Target, an ester cyclase from Haloarculaceae: MPEVTAEVENLIRDYERLWNEGNYAEIPTLAADSFVLHDPGYPETVRGRDAFETYLRELREGFPDFHVEIEDMATSGGTVMAKWTMTGTHEGEFAEIPPTGNSVELEGMDTVEIADGTVQEHRIYYDSRALFEQVGLTDE

Starting design, an 82-residue minibinder: PREAHRIIRRTERVIAQVADPSDRRFARLLLEVIARAAFARYDAGEATEAQLEKRMRNAHSLVSRLVAQYQRQQRARDRRNN

Modelled complex:
């Protein structure tokens, strides 16, 4: 897949923009019909384009200022791996947790599987306790 | 709401499998925050019984994923210490 590097870079740029800007109309051009997303802080595996839009809308409802910054990226075949920082303010319900007003700054990594010009599968990795603690769940 | 309470009990059994007391308390806190919010809406007439049940199934899923993460971390620590 080395001959499609520029196309992959364009796809990943547009995909990142989807997350940061919430331009949901772009989902059919960016995500496969069979798209799957795994987020350890979300109660369900996200399957298909409609569920992905619902997930992104819920994310932005919970964190209206949601922003993810890709810090480092590497590719191997059809797999993109990225290190990121996510910021946001917990101003609405997300993952069944009522808004707390707290700001979050969360580091993590993901893998994104690309085939046929679209994202096929996206796995998100982060310490979910860190997310929950930052939104305000503490044992102290 | 019998089913919602049954889900809570099932989730508590998952939490009980956590060996570390701090991790166990945090998993419990996550369940309690979600359950408190879900029942408050139901008791206020702002959610149906089906919506309450869905929220409690989601709580179970989130807590179970957190517990699995704790158990994975504990096994990695045990391997390094042995």
């Amino acid at each position: 897949m080395p001959e499609v590097t520029a196309e992959v870079e364009n796809l990943i740029r547009d995909y990142e923009r989807l997350w940061n800007e919430g331009n949901y109309a772009e989902i059919p051009t960016l995500a496969a019909d069979s798209f799957v997303l795994h987020d350890p802080g979300y109660p369900e595996t996200v399957r298909g384009r409609d569920a992905f839009e619902t997930y992104l809308r819920e994310l932005r409802e919970g964190f209206p200022d949601f922003h993810v910054e890709i810090e480092d990226m590497a590719t191997s075949g059809g797999t993109v791996m990225a290190k990121w920082t996510m910021t946001g303010t917990h101003e609405g319900e997300f993952a069944e947790i009522p808004p707390t007003g707290n700001s979050v700054e969360l580091e993590g990594m993901d893998t994104v599987e690309i085939a046929d010009g679209t994202v096929q599968e996206h796995r998100i990795y982060y310490d979910s306790r860190a997310l929950f603690e930052q939104v305000g769940l503490t044992d102290e | 709401p019998r089913e919602a309470h049954r889900i809570i009990r099932r989730t508590e059994r998952v939490i009980a499998q956590v060996a570390d007391p701090s991790d166990r308390r945090f998993a419990r806190l996550l369940l309690e925050v979600i359950a408190r919010a879900a029942f408050a809406r139901y008791d206020a007439g702002e959610a149906t019984e089906a919506q309450l049940e869905k929220r409690m199934r989601n709580a179970h899923s989130l807590v179970s994923r957190l517990v699995a993460q704790y158990q994975r971390q504990q096994r990695a620590r045990d391997r390094r210490n042995n």

The site on the target combines a helical stretch (Ser128, Arg129, Phe132, Glu133) with loops, chiefly Asp39 to Glu44, Glu93 to Pro98, Tyr126 to Asp127 and Leu137 to Asp139. It offers a mixture of greasy side chains, charges and exposed backbone, which the binder meets with its second and third helices.

All structures here are modelled, so read every effect on binding as a prediction. Each round mutates the binder, starting from the running best, and is compared with that design.

Problem: In round 1, how does the starting design respond to Arg55Ser + Tyr70Phe, both in helix 3?

Solution: The pair ranks higher and becomes the running best. Arg55 forms salt bridges with target Glu93 and Glu96, whereas the small serine just hydrogen-bonds to Glu96. Phe70 lies against target Arg129 as tyrosine did, and binder Gln69 trades a hydrogen bond to the backbone of target Tyr126 for one to Asp127. Neither mutation can be credited alone, but the salt bridges from position 55 appear dispensable.

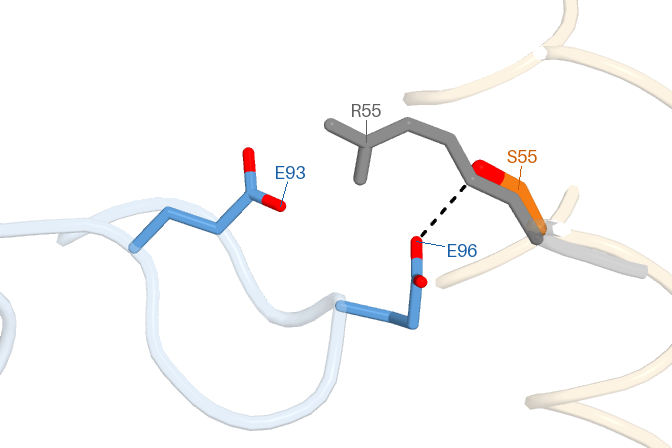
Arg55Ser beside target Glu93 and Glu96, with the old side chain gray, the new one orange and target residues blue. The close-ups each come from a single predicted structure, whose polar contacts are dashed; the discussion ignores those that don't recur across predictions.

Problem: Round 2 combines Leu29Ile + Leu62Val, in helices 2 and 3 respectively. What follows?

Solution: The variant scores far below the running best, and no reliable placement on the target emerges. Leu29 normally rests on target Leu137 and Thr138, and Leu62 on target Gly41, Tyr42, Pro43 and Ala95. Both replacements stay hydrophobic but branch closer to the backbone, which changes their shape and suits a helix less well. This round cannot separate their effects.

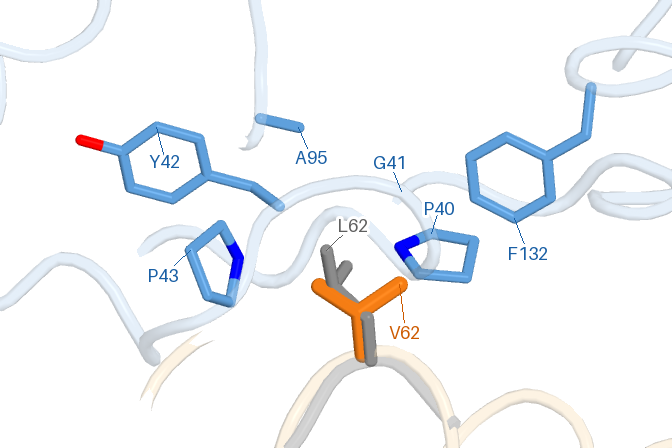
Leu62Val, overlaid on the earlier design's pose, among target Gly41, Tyr42, Pro43 and Ala95.

Problem: What does Leu62Val do by itself in round 3?

Solution: It ranks far lower, again without a dependable binding pose. This mutation is thus sufficient for a large drop, leaving the effect of Leu29Ile unknown. Valine is probably too short to fill the space between the target's Gly41 to Pro43 loop and Ala95.

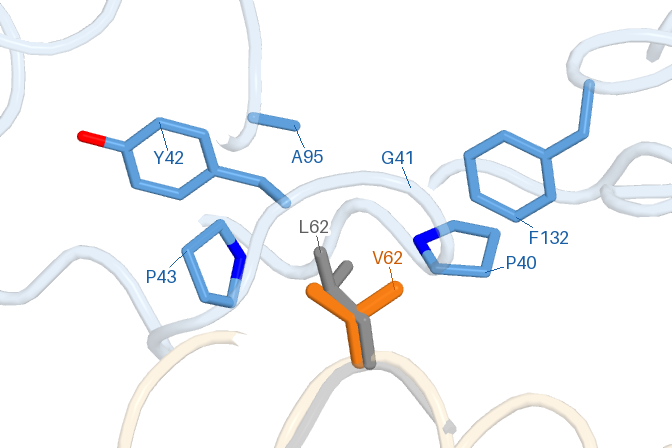
Leu62Val, superimposed on the earlier pose, with target Pro40 to Pro43, Ala95 and Phe132.

Problem: Round 4 introduces Arg65Phe in helix 3. How does it compare?

Solution: The mutation is predicted to impair binding greatly. Arg65 hydrogen-bonds to the backbone of target Tyr42, while phenylalanine only leans on target Pro40. Exposed backbone carbonyls favor a hydrogen-bond donor, which this ring cannot supply.

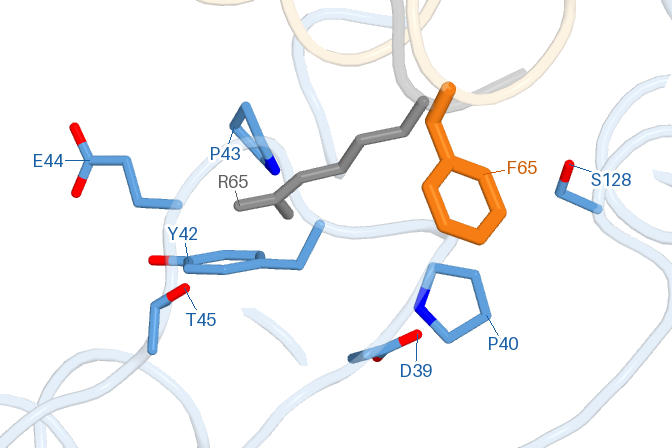
Arg65Phe next to target Asp39, Pro40 and Tyr42 to Thr45.

Problem: Where does Leu66Val + Gln73Met, both in helix 3, rank in round 5?

Solution: It ranks much worse. Leu66 lies along target Arg129, but valine merely grazes target Ser128 and Phe132. Gln73 only brushes target Asp127, and methionine finds no lasting partner. Binder Gln69 also shifts a hydrogen bond from target Asp127 back to the Tyr126 backbone. Shortening Leu66 is the likelier cause, since it removes the more substantial contact.

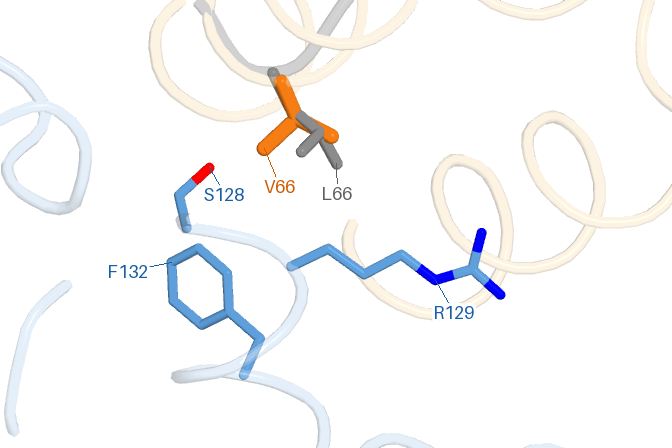
Leu66Val near target Ser128, Arg129 and Phe132.

Problem: Round 6 turns to helix 2 with Phe26Leu + Leu30Arg. What is the result?

Solution: The pair is predicted to destabilize the complex severely. Phe26 spreads across target Arg129, Phe132, Glu133 and Leu137, and leucine retains only Arg129. Arg30 keeps the old leucine's contact with target Phe132 but loses Leu137. Binder Val33 and Ile34 now reach target Ile97, while binder Leu66 leaves target Arg129. Less coverage and a charge beside a greasy patch could both contribute.

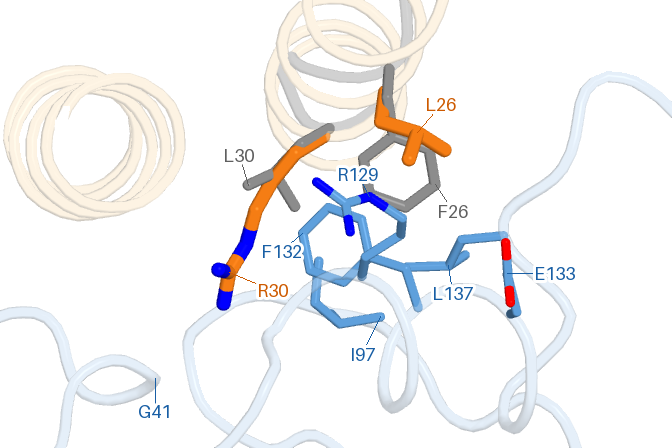
Phe26Leu + Leu30Arg with target Arg129, Phe132, Glu133 and Leu137.

Problem: In round 7, what happens with the larger side chain of Leu62Phe?

Solution: The design scores well below the running best, a large drop. Phenylalanine keeps all of leucine's partners and adds target Phe132, so the contacts alone do not explain the result. Taken with valine, it suggests a space that suits leucine's particular size and shape.

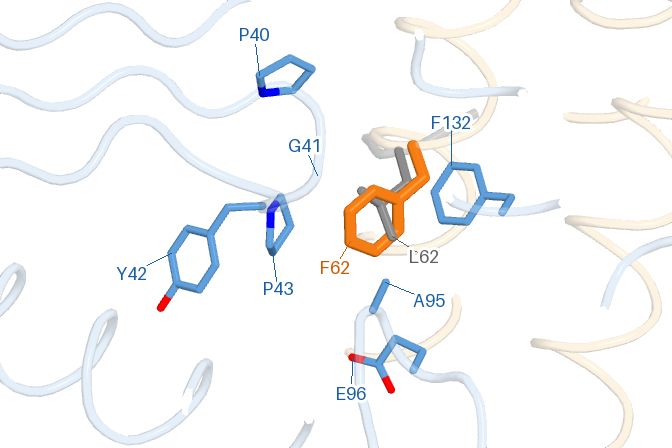
Leu62Phe among target Gly41, Tyr42, Pro43, Ala95 and Phe132.

Problem: Round 8 removes a helix 3 side chain with Ser61Gly. How does the ranking respond?

Solution: It is essentially unchanged, and the running best stays. Ser61 sits against target Pro43 and hydrogen-bonds to its backbone, whereas glycine hardly reaches it. The salt bridge from binder Lys54 to target Glu44 also disappears. Binder Arg65, however, gains contact with target Pro43 and a hydrogen bond to Thr45, which may compensate.

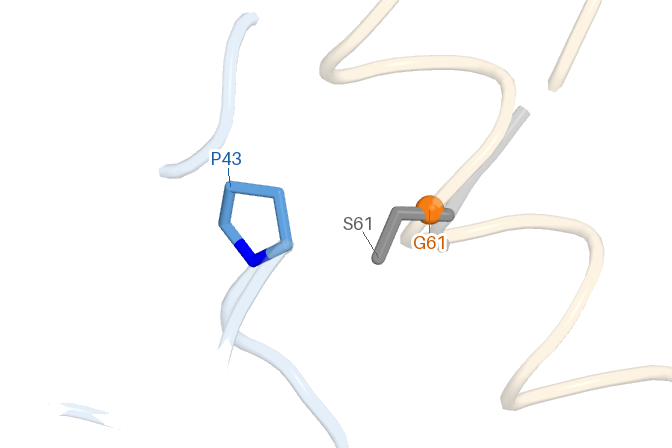
Ser61Gly beside target Pro43.

Problem: What is the effect of Arg65Asn in round 9?

Solution: The variant ranks about level and is not carried forward. In place of arginine's hydrogen bond to the backbone of target Tyr42, asparagine makes one to the backbone of Pro40. Binder Gln69 also settles against target Asp127. A neutral donor seems adequate at this loop, so positive charge may be optional.

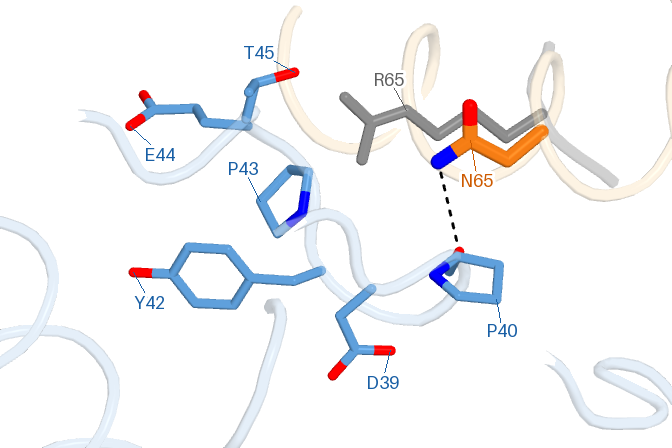
Arg65Asn alongside target Asp39, Pro40, Tyr42 and Pro43.

Problem: Round 10 tries Arg65Lys. Where does it land?

Solution: Lysine is predicted to improve binding, and this becomes the running best, with the round 1 mutations retained. It keeps the hydrogen bond to the backbone of target Tyr42, adds one to the backbone of Asp39 and rests against Pro40. Its slim, flexible chain plausibly lets it combine the ring's nonpolar contact with the polar side chains' hydrogen bonding.

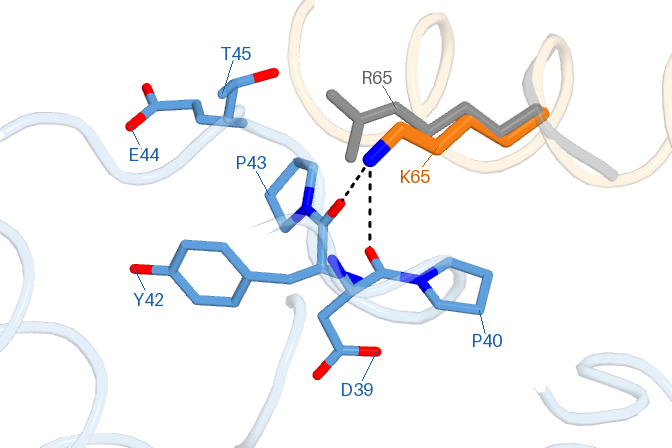
Arg65Lys at the target loop containing Asp39, Pro40 and Tyr42.

Problem: How does Ser22Glu, in helix 2, fare in round 11?

Solution: It scores on a par with the running best, which stands. Serine and glutamate both only skim target Arg129. An acid near an arginine might form a salt bridge, but none appears at this edge of the interface.

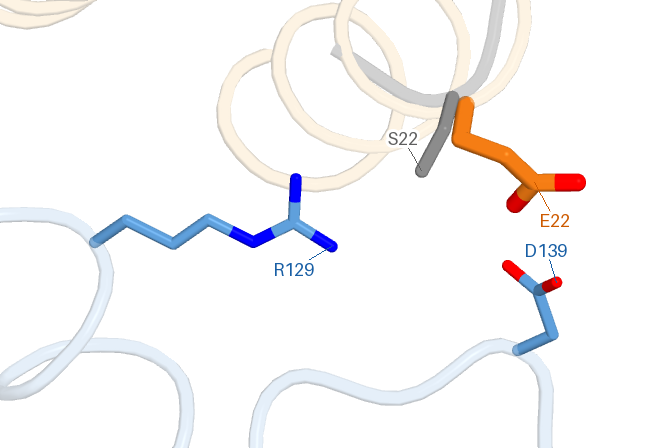
Ser22Glu near target Arg129 and Asp139.

Problem: Round 12 pairs Leu66Val + Gln73Asn. What comes of it?

Solution: The design ranks far lower. Valine again gives up leucine's contact with target Arg129 and scarcely meets Ser128 and Phe132, while Asn73 loses the faint contact with target Asp127. Binder Arg41 loses a salt bridge to target Glu96, and binder Gln69 its hydrogen bond to target Asp127. Suspicion falls on Leu66Val, shared with round 5, though Gln73 is replaced both times too.

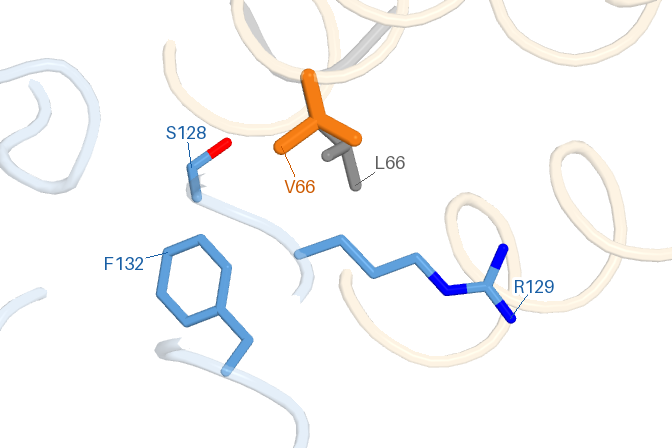
Leu66Val facing target Ser128, Arg129 and Phe132.

Problem: In round 13, Phe26Ser + Val33Trp shifts bulk along helix 2. How does it rank?

Solution: It ranks much worse. Serine leaves target Phe132 and Leu137 and only just reaches Arg129 and Glu133. Trp33 keeps valine's contact with target Leu137 and extends to Ile97, Thr100 and Gly136. That extra surface may not make up for losing the Phe26 ring, or tryptophan may itself fit poorly.

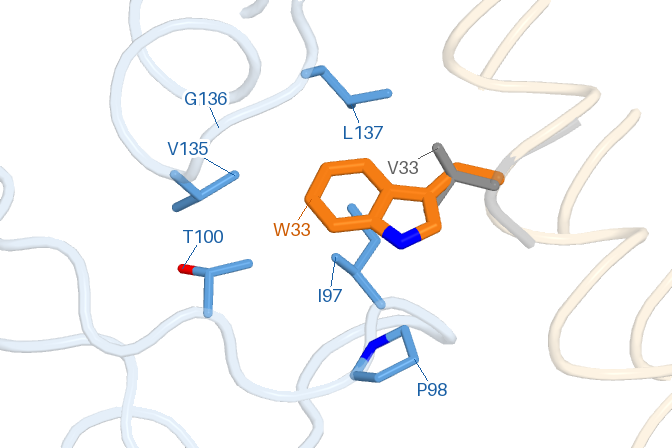
Val33Trp with target Ile97, Thr100, Gly136 and Leu137.

Problem: What does Lys65Tyr + Phe70Lys do in round 14?

Solution: A large impairment of binding is predicted. Tyr65 touches target Pro40 but, despite its hydroxyl, loses lysine's hydrogen bonds to the backbone of Asp39 and Tyr42. Lys70 stays against target Arg129 and forms a salt bridge with Asp127, while binder Gln69 loses its hydrogen bond to that aspartate. The resemblance to Arg65Phe points toward the ring at 65, without clearing Lys70.

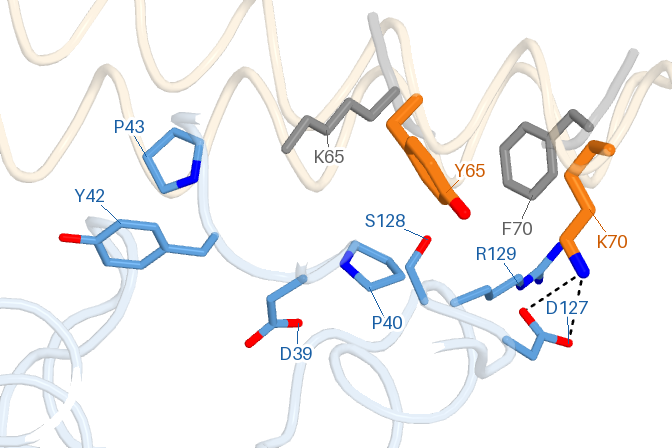
Lys65Tyr + Phe70Lys with target Asp39, Pro40, Tyr42, Asp127 and Arg129.

Problem: Round 15 makes Ala37Ser + Gln69Asn, in helices 2 and 3 respectively. What is the outcome?

Solution: The pair scores below the running best. Ser37 sits on target Pro98 just as alanine does. Gln69 hydrogen-bonds to target Asp127 and to both the side chain and backbone of Ser128, but asparagine makes only glancing contact with Asp127. Being a methylene shorter probably puts those bonds out of reach, although the serine may also matter.

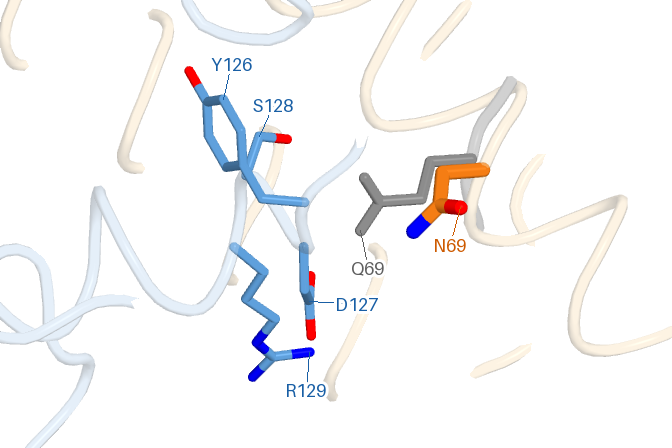
Gln69Asn beside target Tyr126, Asp127, Ser128 and Arg129.

Problem: Round 16 brings Asp23Glu + Leu30Met to helix 2. How do they compare?

Solution: They rank far worse, and the binder adopts a different pose. The salt bridge from Asp23 to target Arg129 is gone, with glutamate holding no consistent contact. Met30 meets target Met81 and Met109 instead of Phe132 and Leu137. These new contacts may simply reflect the move, and either conservative-looking mutation could be responsible.

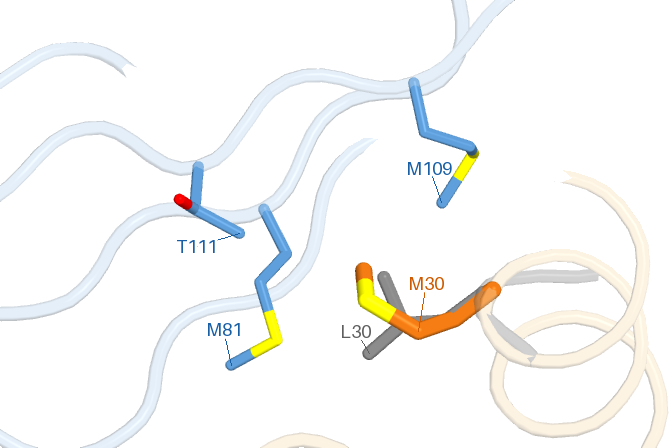
Leu30Met near target Met81, Met109 and Thr111, with the old binder overlaid on the new pose.

Problem: What happens with Leu30Pro in round 17?

Solution: Proline is predicted to destabilize the complex greatly. It still touches target Phe132 and Leu137, but contacts along the helix rearrange: binder Arg25 loses its salt bridge to target Asp139, binder Phe26 leaves target Leu137, and binder Val33 replaces Ala37 against target Pro98. Proline lacks the backbone NH that a helix needs, so it probably distorts helix 2.

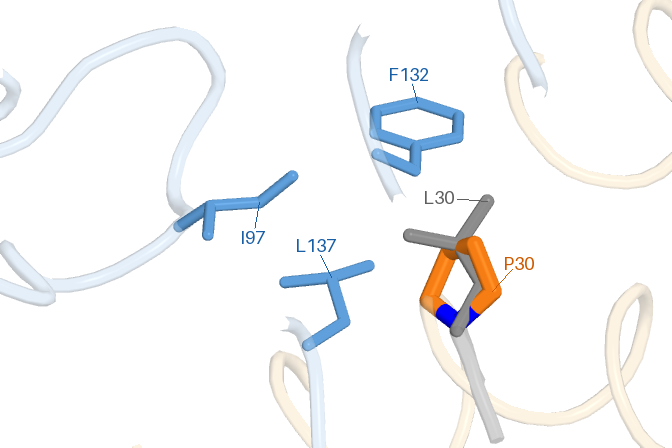
Leu30Pro with target Ile97, Phe132 and Leu137.

The overall best is the round 10 design, carrying Arg55Ser + Arg65Lys + Tyr70Phe. It ranks far higher than the start, and its interface is predicted with confidence.

Final design: PREAHRIIRRTERVIAQVADPSDRRFARLLLEVIARAAFARYDAGEATEAQLEKSMRNAHSLVSKLVAQFQRQQRARDRRNN

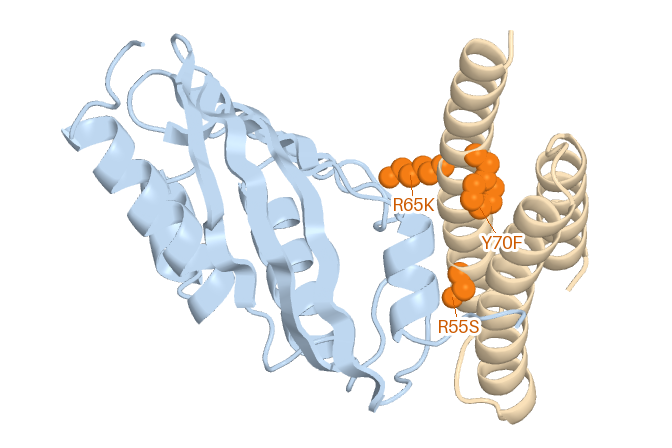
The whole final complex, with the target pale blue, the binder pale orange and side chains that differ from the start as orange spheres.

For this target, the predictions favor a closely fitted hydrophobic center. The clearest preference is for binder Leu62, between the target's Gly41 to Pro43 loop and Ala95. Binder Phe26 and Leu30 cover target Phe132 and Leu137, and binder Leu66 lies along target Arg129, though the evidence for Phe26 and Leu66 comes only from paired mutations.

Around that center, the predictions favor polar side chains with the right reach. Binder position 65 needs a donor for the backbone of the target's Asp39 to Tyr42 loop, with lysine the best of those tried. Binder Gln69 appears suited to target Asp127 and Ser128, and binder Asp23 to target Arg129. Ser55 and Phe70 are favored as a pair, while binder positions 22 and 61 tolerate the changes tried.

The changes to avoid, by these predictions, are valine or phenylalanine at binder position 62, an aromatic ring at 65 and proline at 30. Shrinking 26, 66 or 69 is probably costly too, and added contacts alone do not ensure a higher rank.